User: Which surface of this Myxococcia polyhydroxyalkanoic acid synthase, possibly a single domain of the enzyme, does the minibinder cover?

The target sequence is MADIVLNRTHAFPLDIAKAKMARMVESFKNKNPGFVDNVSWAEDGCSAAATGKMFDSRFKVSESTFGVEVDLKGFAAKLAKGMAQSRLERTVAEEFPV

The starting binder is SEEEELEELLEELEKFSAEQLIEIVAEFKELVEYVFEAEFKAKMMRILERLLEAVEKNGGEYAEPLKKAVRKMMKEVAQ

This is the structural model for those sequences.
């Protein structure tokens, strides 16, 4: 069970939704250059993993859904869960509004 | 509730040993470097204040260097 789980439905064409997810992941990496150690992408562009010392995350998008799960590593990261979740919710809402 | 969950975790800080607090302070040093948003400063300060109290109570022979590290982080967050 992940520490943070966000799921949304969307009505975008898949190629658009994939681009939105890619923009989201790249923006997170660029805004936090020392925090993200690795980003890996599935060949079809429909899932990604972004990882670092204090978190592991898994993004996925389908024809009608977007989802992200985050595991927080360490006690300090778990204390910051609410702040991390708020930032993620805002980022997700910008690309995938309800 | 989210506030109840946070308070439960903060209460767990009071139970950590000096050795555990050394590790937690090191984790916070990493975390604070990447907290850049003004809306989170007050919450981070609250957490660091509770960490300072835990270090003061349970830091043992490491209390003074740990308190110094936590206060430095608090100063950085306040800016």
């Amino acid at each position: 069970m992940a520490d943070i789980v966000l799921n949304r439905t969307h009505a975008f064409p898949l190629d658009i939704a994939k681009a939105k997810m890619a923009r989201m992941v790249e923006s997170f990496k660029n805004k936090n250059p020392g925090f993200v150690d690795n980003v890996s992408w599935a060949e079809d562009g429909c899932s990604a993993a972004a990882t670092g010392k204090m978190f592991d995350s898994r993004f996925k998008v389908s024809e009608s859904t977007f989802g992200v799960e985050v595991d927080l590593k360490g006690f300090a990261a778990k204390l910051a869960k609410g702040m991390a979740q708020s930032r993620l919710e805002r980022t997700v809402a910008e690309e995938f509004p309800v | 509730s989210e506030e109840e969950e946070l308070e439960e975790l903060l209460e767990e800080l009071e139970k950590f040993s000096a050795e555990q607090l050394i590790e937690i302070v090191a984790e916070f040093k990493e975390l604070v470097e990447y907290v850049f948003e003004a809306e989170f400063k007050a919450k981070m300060m609250r957490i660091l204040e509770r960490l300072l109290e835990a270090v003061e109570k349970n830091g043992g022979e490491y209390a003074e260097p740990l308190k110094k590290a936590v206060r430095k982080m608090m100063k950085e967050v306040a800016q």

Model: It covers a helical stretch of the target from Phe75 to Arg90, plus nearby Phe35 and Met54. The surface combines hydrophobic side chains, such as Phe75, Leu79 and Met83, with positively charged Arg87 and Arg90. All structures and binding outcomes here are computational estimates, and none has been measured.

User: The first trial is Glu2Asn+Leu9Lys, in the binder's first helix. Glu2 grazes target Gly82, and Leu9 rests on target Phe75, Lys78 and Leu79. What happens?

Model: Predicted affinity increases, making this variant the incumbent, the design to beat. Asn2 settles against Gly82, and Lys9 keeps leucine's partners, probably through its long hydrocarbon stem. Either replacement could be responsible.

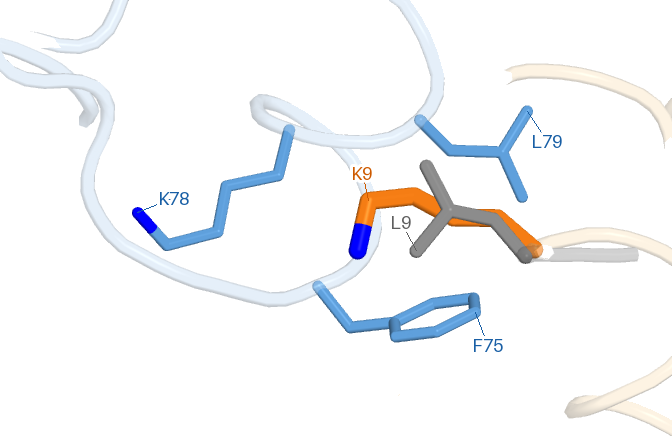
Leu9Lys beside target Phe75, Lys78 and Leu79, with the old side chain gray, the new one orange and the target's residues blue. Here and below, any dashes link polar atoms that lie close in one sampled model; a bond that most other predictions lack is treated as absent in the text.

User: What about Glu76Arg, in the fourth helix, where the glutamate has no lasting target contact?

Model: It is predicted to be neutral, so the incumbent stays. Arginine finds no steady partner either, which likely explains why reversing the charge matters little.

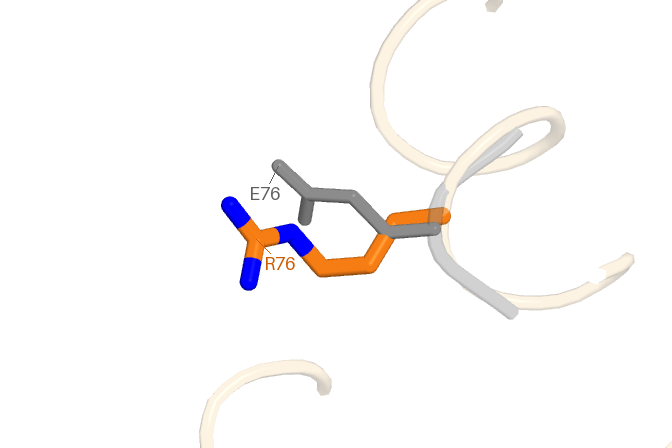
Glu76Arg, with no target residue near enough to draw.

User: Next is Leu13Met+Ile24Val+Glu27Asp+Lys43Thr. Leu13 and Ile24 touch target Phe75, and Lys43 touches target Met83. Glu27, in the second helix, lies against target Gly74 and hydrogen-bonds to the backbone of Phe75 and Ala76.

Model: The set is predicted to be beneficial and becomes the incumbent. Met13, Val24 and Thr43 keep their predecessors' partners, while the shorter Asp27 switches to a salt bridge with target Lys53 and contact with Met54. That charge pairing may help, though no single replacement can take the credit.

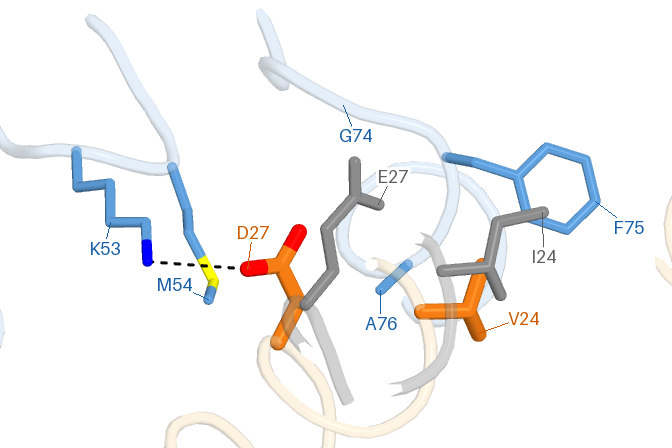
Glu27Asp and Ile24Val with target Lys53, Met54, Gly74, Phe75 and Ala76.

User: How does Glu12Phe+Phe40Leu fare? Glu12 leans on target Phe75, and Phe40, in the third helix, spans target Met83, Ser86 and Arg87.

Model: Predicted affinity decreases sharply, and the pair is dropped. Phe12 hardly reaches Phe75, Leu40 retains only Met83, and binder Asp27 loses its salt bridge. Leucine may be too small to cover the ring's patch, but either replacement could be at fault.

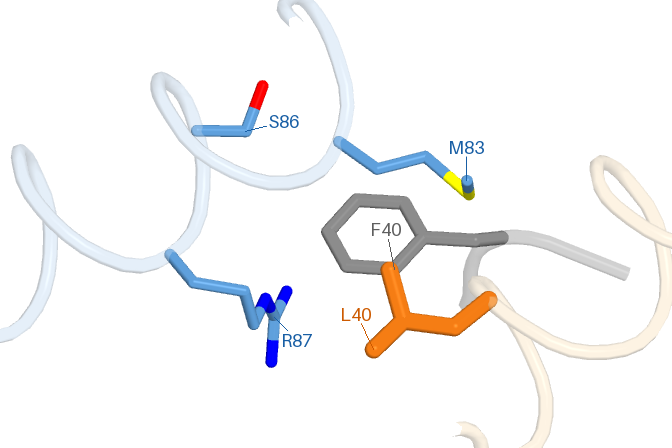
Phe40Leu with target Met83, Ser86 and Arg87.

User: And Glu37Gly? This loop glutamate forms salt bridges with target Arg87 and Arg90.

Model: The replacement is predicted to be harmless, without displacing the incumbent. Glycine has no steady contact, so those bridges seem dispensable here, perhaps because binder Glu39 also supplies negative charge nearby.

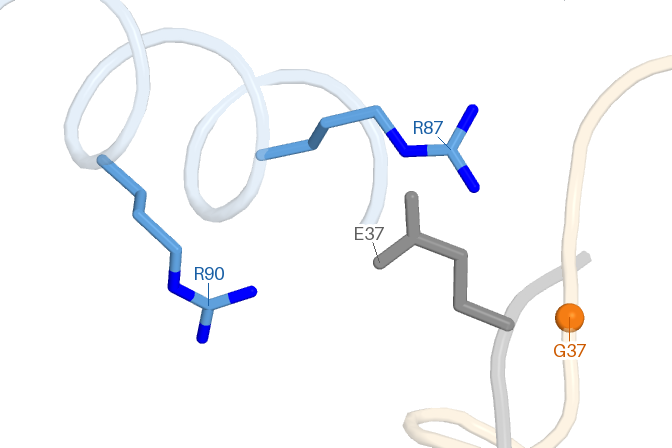
Glu37Gly with target Arg87 and Arg90.

User: Val35, in the second helix, touches target Phe35, and its backbone hydrogen-bonds to target Arg87. What does Val35Leu do?

Model: It is predicted to be helpful and is carried forward. Leu35 lies against target Ala84, and binder Glu39 gains a hydrogen bond to target Ser86. The longer hydrophobic side chain probably fills the space beside the small alanine better.

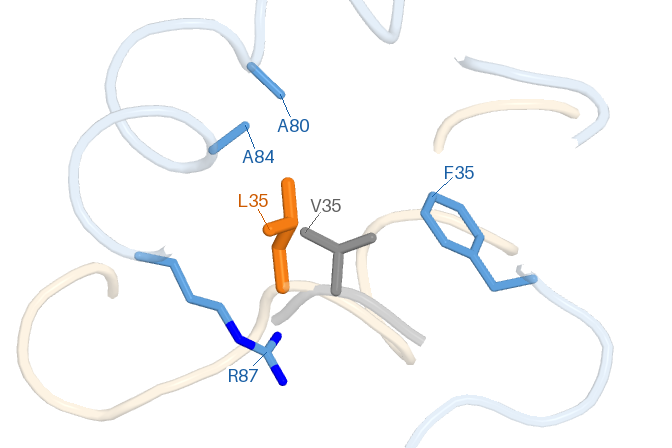
Val35Leu with target Phe35, Ala80, Ala84 and Arg87.

User: What of Lys75Glu, in the fourth helix, where the lysine has no steady target partner?

Model: Predicted affinity is essentially unchanged, and the incumbent stands. The glutamate makes no lasting contact either, so this position appears to lie outside the interface.

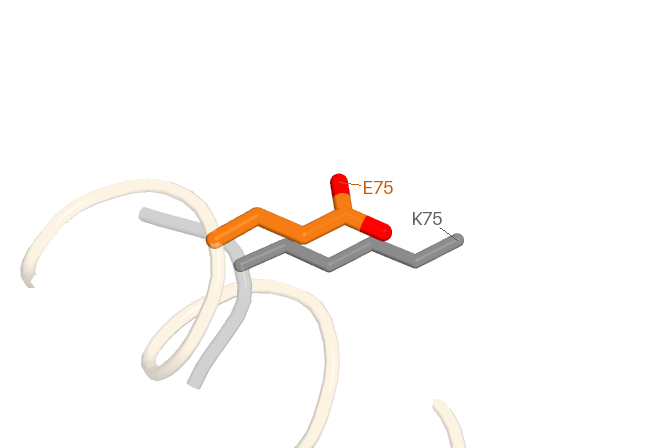
Lys75Glu, with no target residue within drawing range.

User: Now Val24Ala+Tyr34Ser, both in the second helix. Val24 touches target Phe75. Tyr34 contacts target Phe28, Asn32, Phe35 and Arg87, with a backbone hydrogen bond to that arginine.

Model: This pair is predicted to be strongly deleterious and is discarded. Ala24 no longer reaches Phe75, and Ser34 keeps only Phe35. Lost hydrophobic contact is a plausible cause, though the trial cannot say which position matters more.

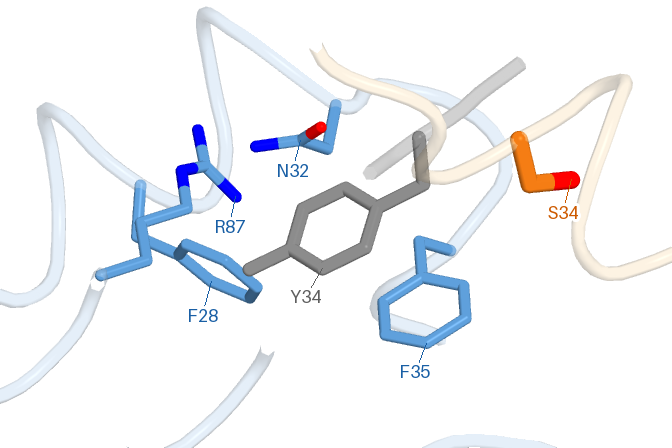
Tyr34Ser with target Phe28, Asn32, Phe35 and Arg87.

User: Consider Glu5Asp+Leu35Ala+Glu37Met+Phe40Ala. On the target, Glu5 pairs with Lys81, Leu35 touches Ala84, Glu37 pairs with Arg87 and Arg90, and Phe40 covers Met83, Ser86 and Arg87.

Model: Predicted affinity falls steeply, so the incumbent remains. Asp5 keeps its salt bridge, and Met37 moves onto target Ala80 and Met83. Ala35 leaves Ala84, its backbone bonding to target Asn32, while Ala40 touches only Met83. Shrinking two hydrophobic side chains probably costs more than methionine restores, although the effects cannot be separated.

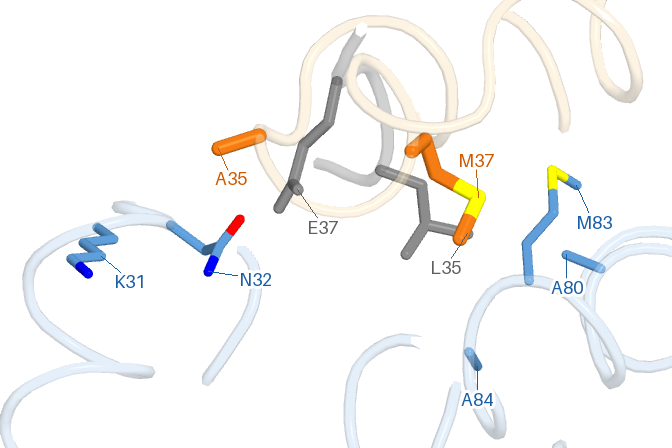
Leu35Ala and Glu37Met, with the old binder laid onto the new pose, near target Lys31, Asn32, Ala80, Met83 and Ala84.

User: What about Tyr34His+Glu39Gln? Tyr34 still contacts target Phe28, Asn32, Phe35 and Arg87, while Glu39, in the third helix, hydrogen-bonds to target Ser86 and pairs with Arg90.

Model: Together they are predicted to be neutral and are not kept. His34 gives up Phe28 but hydrogen-bonds to Asn32, and Gln39 only brushes Ser86 and Arg90. Either gains offset losses, or the surrendered contacts contribute little.

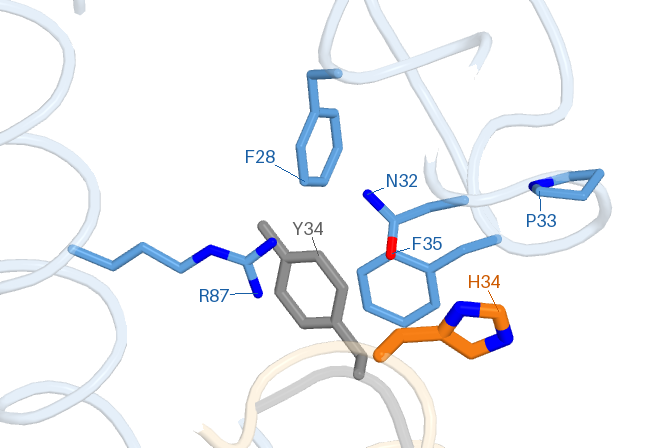
Tyr34His with target Phe28, Asn32, Pro33, Phe35 and Arg87.

User: Then comes Phe16Glu+Glu30Met. Phe16, in the loop after the first helix, rests on target Phe75. Glu30 pairs with target Lys53 and touches Met54.

Model: The prediction is a very harmful change, and the incumbent holds. No reliable binding arrangement emerges, so new contacts cannot be described. Putting a charge beside Phe75 could be costly, as could removing an acidic partner of Lys53.

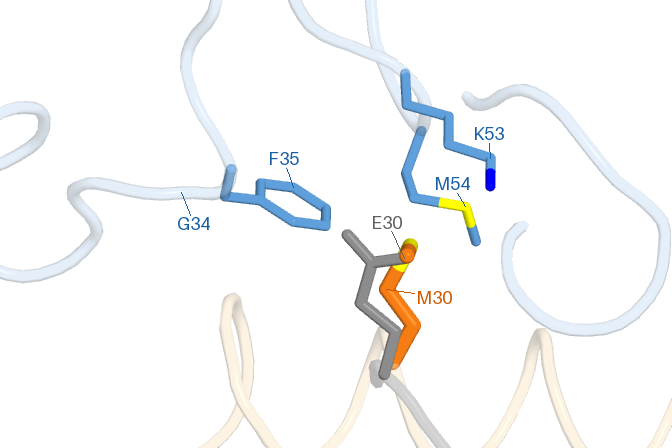
Glu30Met with target Gly34, Phe35, Lys53 and Met54.

User: And Glu37Arg+Glu39Ile? Glu37 pairs with target Arg87 and Arg90, and Glu39 with Arg90, while also bonding to Ser86.

Model: Predicted affinity decreases greatly, and the variant is set aside. Its placement on the target is uncertain. Each acid was expendable in an earlier trial, so the likely trouble is losing both, or bringing a positive charge up to the target's arginines.

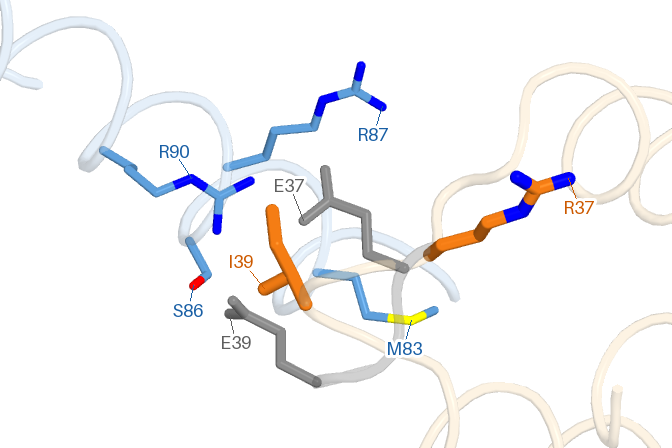
Glu37Arg and Glu39Ile, laid onto the earlier design's pose, with target Met83, Ser86, Arg87 and Arg90.

User: How about Leu31Ile+Tyr34Ala, in the second helix? Leu31 touches target Phe35, Met54 and Ala76, and Tyr34 lies against target Phe28, Asn32, Phe35 and Arg87.

Model: The pair is predicted to be beneficial and becomes the incumbent. Ile31 trades Phe35 for target Ala80, and Ala34 touches only Phe35. Isoleucine's branching may suit that alanine-lined surface, but the contacts do not clearly explain the gain. A ring at binder position 34 appears unnecessary, which casts more suspicion on Val24Ala in the earlier pairing with Tyr34Ser.

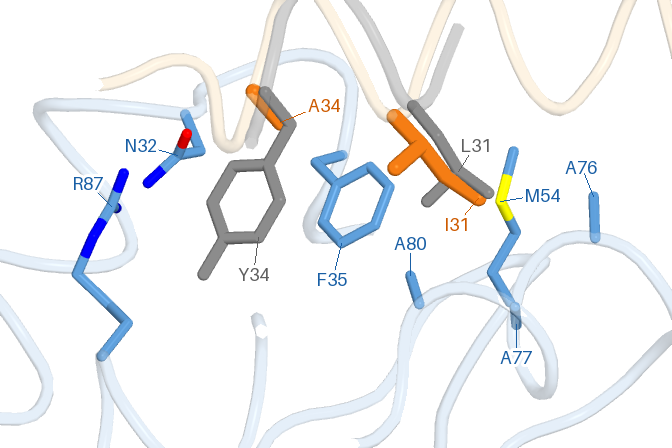
Leu31Ile and Tyr34Ala with target Asn32, Phe35, Met54, Ala76, Ala77, Ala80 and Arg87.

User: What happens with Phe16His+Glu37Gly? Phe16 sits on target Phe75, and Glu37 bridges to target Arg87 and Arg90.

Model: It is predicted to be highly deleterious and is rejected. The binder has no dependable modelled position. Since Glu37Gly alone was neutral in an earlier design, the more polar histidine beside Phe75 is the likelier cause.

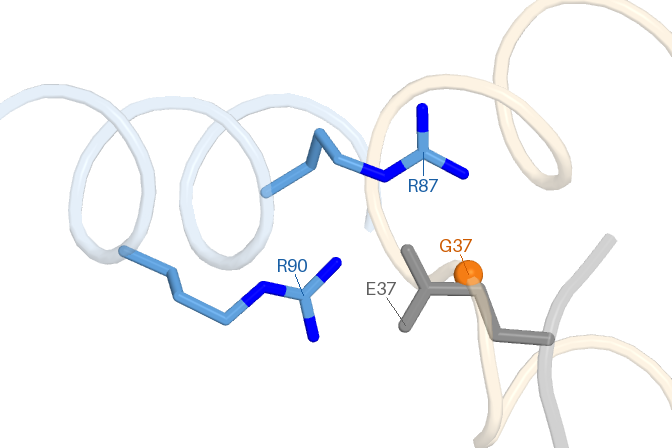
Glu37Gly, laid onto the earlier design's pose, with target Arg87 and Arg90.

User: And Phe16Ile+Phe40Leu, replacing the ring on target Phe75 and the ring across target Met83, Ser86 and Arg87?

Model: A large drop in affinity is predicted, leaving the incumbent in place. The modelled complex is too uncertain to read contacts from. Both new residues are hydrophobic, which suggests that aromatic size or shape matters at one or both positions.

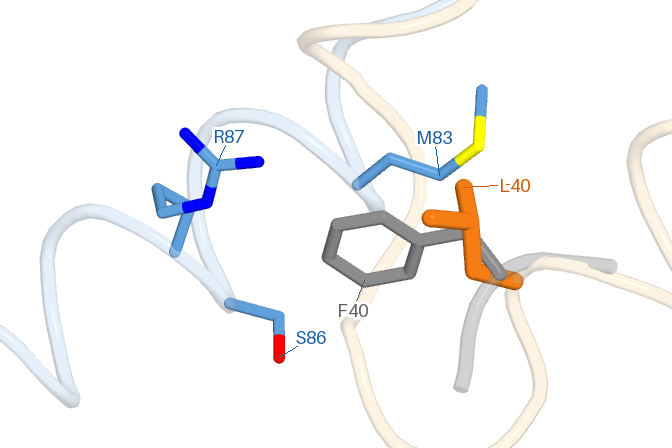
Phe40Leu, laid onto the earlier design's pose, with target Met83, Ser86 and Arg87.

User: What does Lys9Trp+Met44Tyr do? Lys9 touches target Phe75 and Lys78, and Met44, in the third helix, touches target Met83.

Model: It is predicted to be severely harmful and is not adopted. Both new residues keep the old partners, though binder Glu12 loses target Phe75. The contacts explain little, but rigid rings may fit poorly where flexible chains sat.

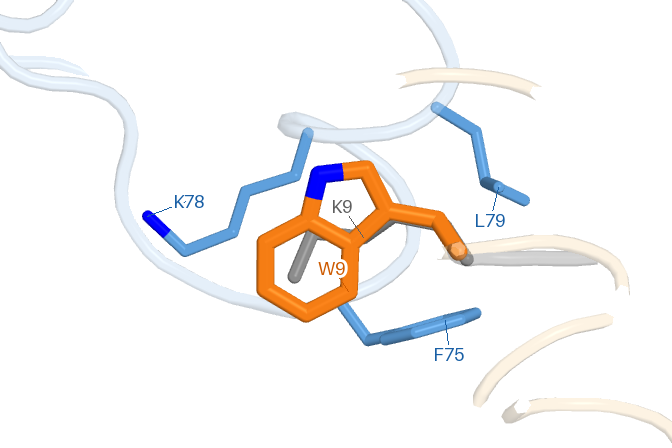
Lys9Trp with target Phe75, Lys78 and Leu79.

User: Which design comes out best overall?

Model: The one carrying Glu2Asn+Leu9Lys+Leu13Met+Ile24Val+Glu27Asp+Leu31Ile+Tyr34Ala+Val35Leu+Lys43Thr. It is predicted to bind far better than the start, with a confidently modelled interface.

Its sequence is SNEEELEEKLEEMEKFSAEQLIEVVADFKEIVEALFEAEFKATMMRILERLLEAVEKNGGEYAEPLKKAVRKMMKEVAQ

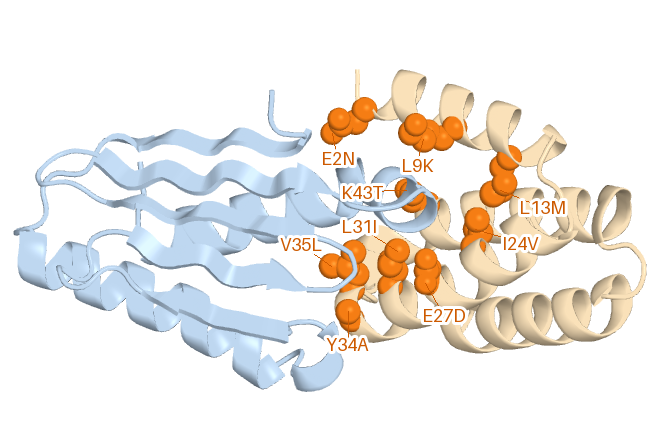
The whole final complex, with the target pale blue, the binder pale orange and side chains that differ from the start as orange spheres.

User: So what does this target want from a binder?

Model: The predictions favor hydrophobic cover along the target's helical stretch. Binder Met13, Phe16 and Val24 gather around target Phe75, while Leu6, Leu10 and Ile47 cover target Leu79. Binder Phe40 and Met44 meet target Met83, and the branched Ile31 and Leu35 fit against the target's alanines. Leu35 is the only gain traced to a single replacement, and binder position 34 can be small.

Around that core, the predictions favor acids facing the target's positive charges: binder Glu5 by Lys81, Asp27 and Glu30 by Lys53, and at least one of Glu37 and Glu39 by Arg87 and Arg90.

They disfavor replacing binder Phe16 or Phe40, shrinking positions 24 or 35 to alanine, putting bulky rings at 9 and 44, and turning the acidic patch at 37 and 39 positive. Each warning rests on combined replacements, so individual blame remains an inference.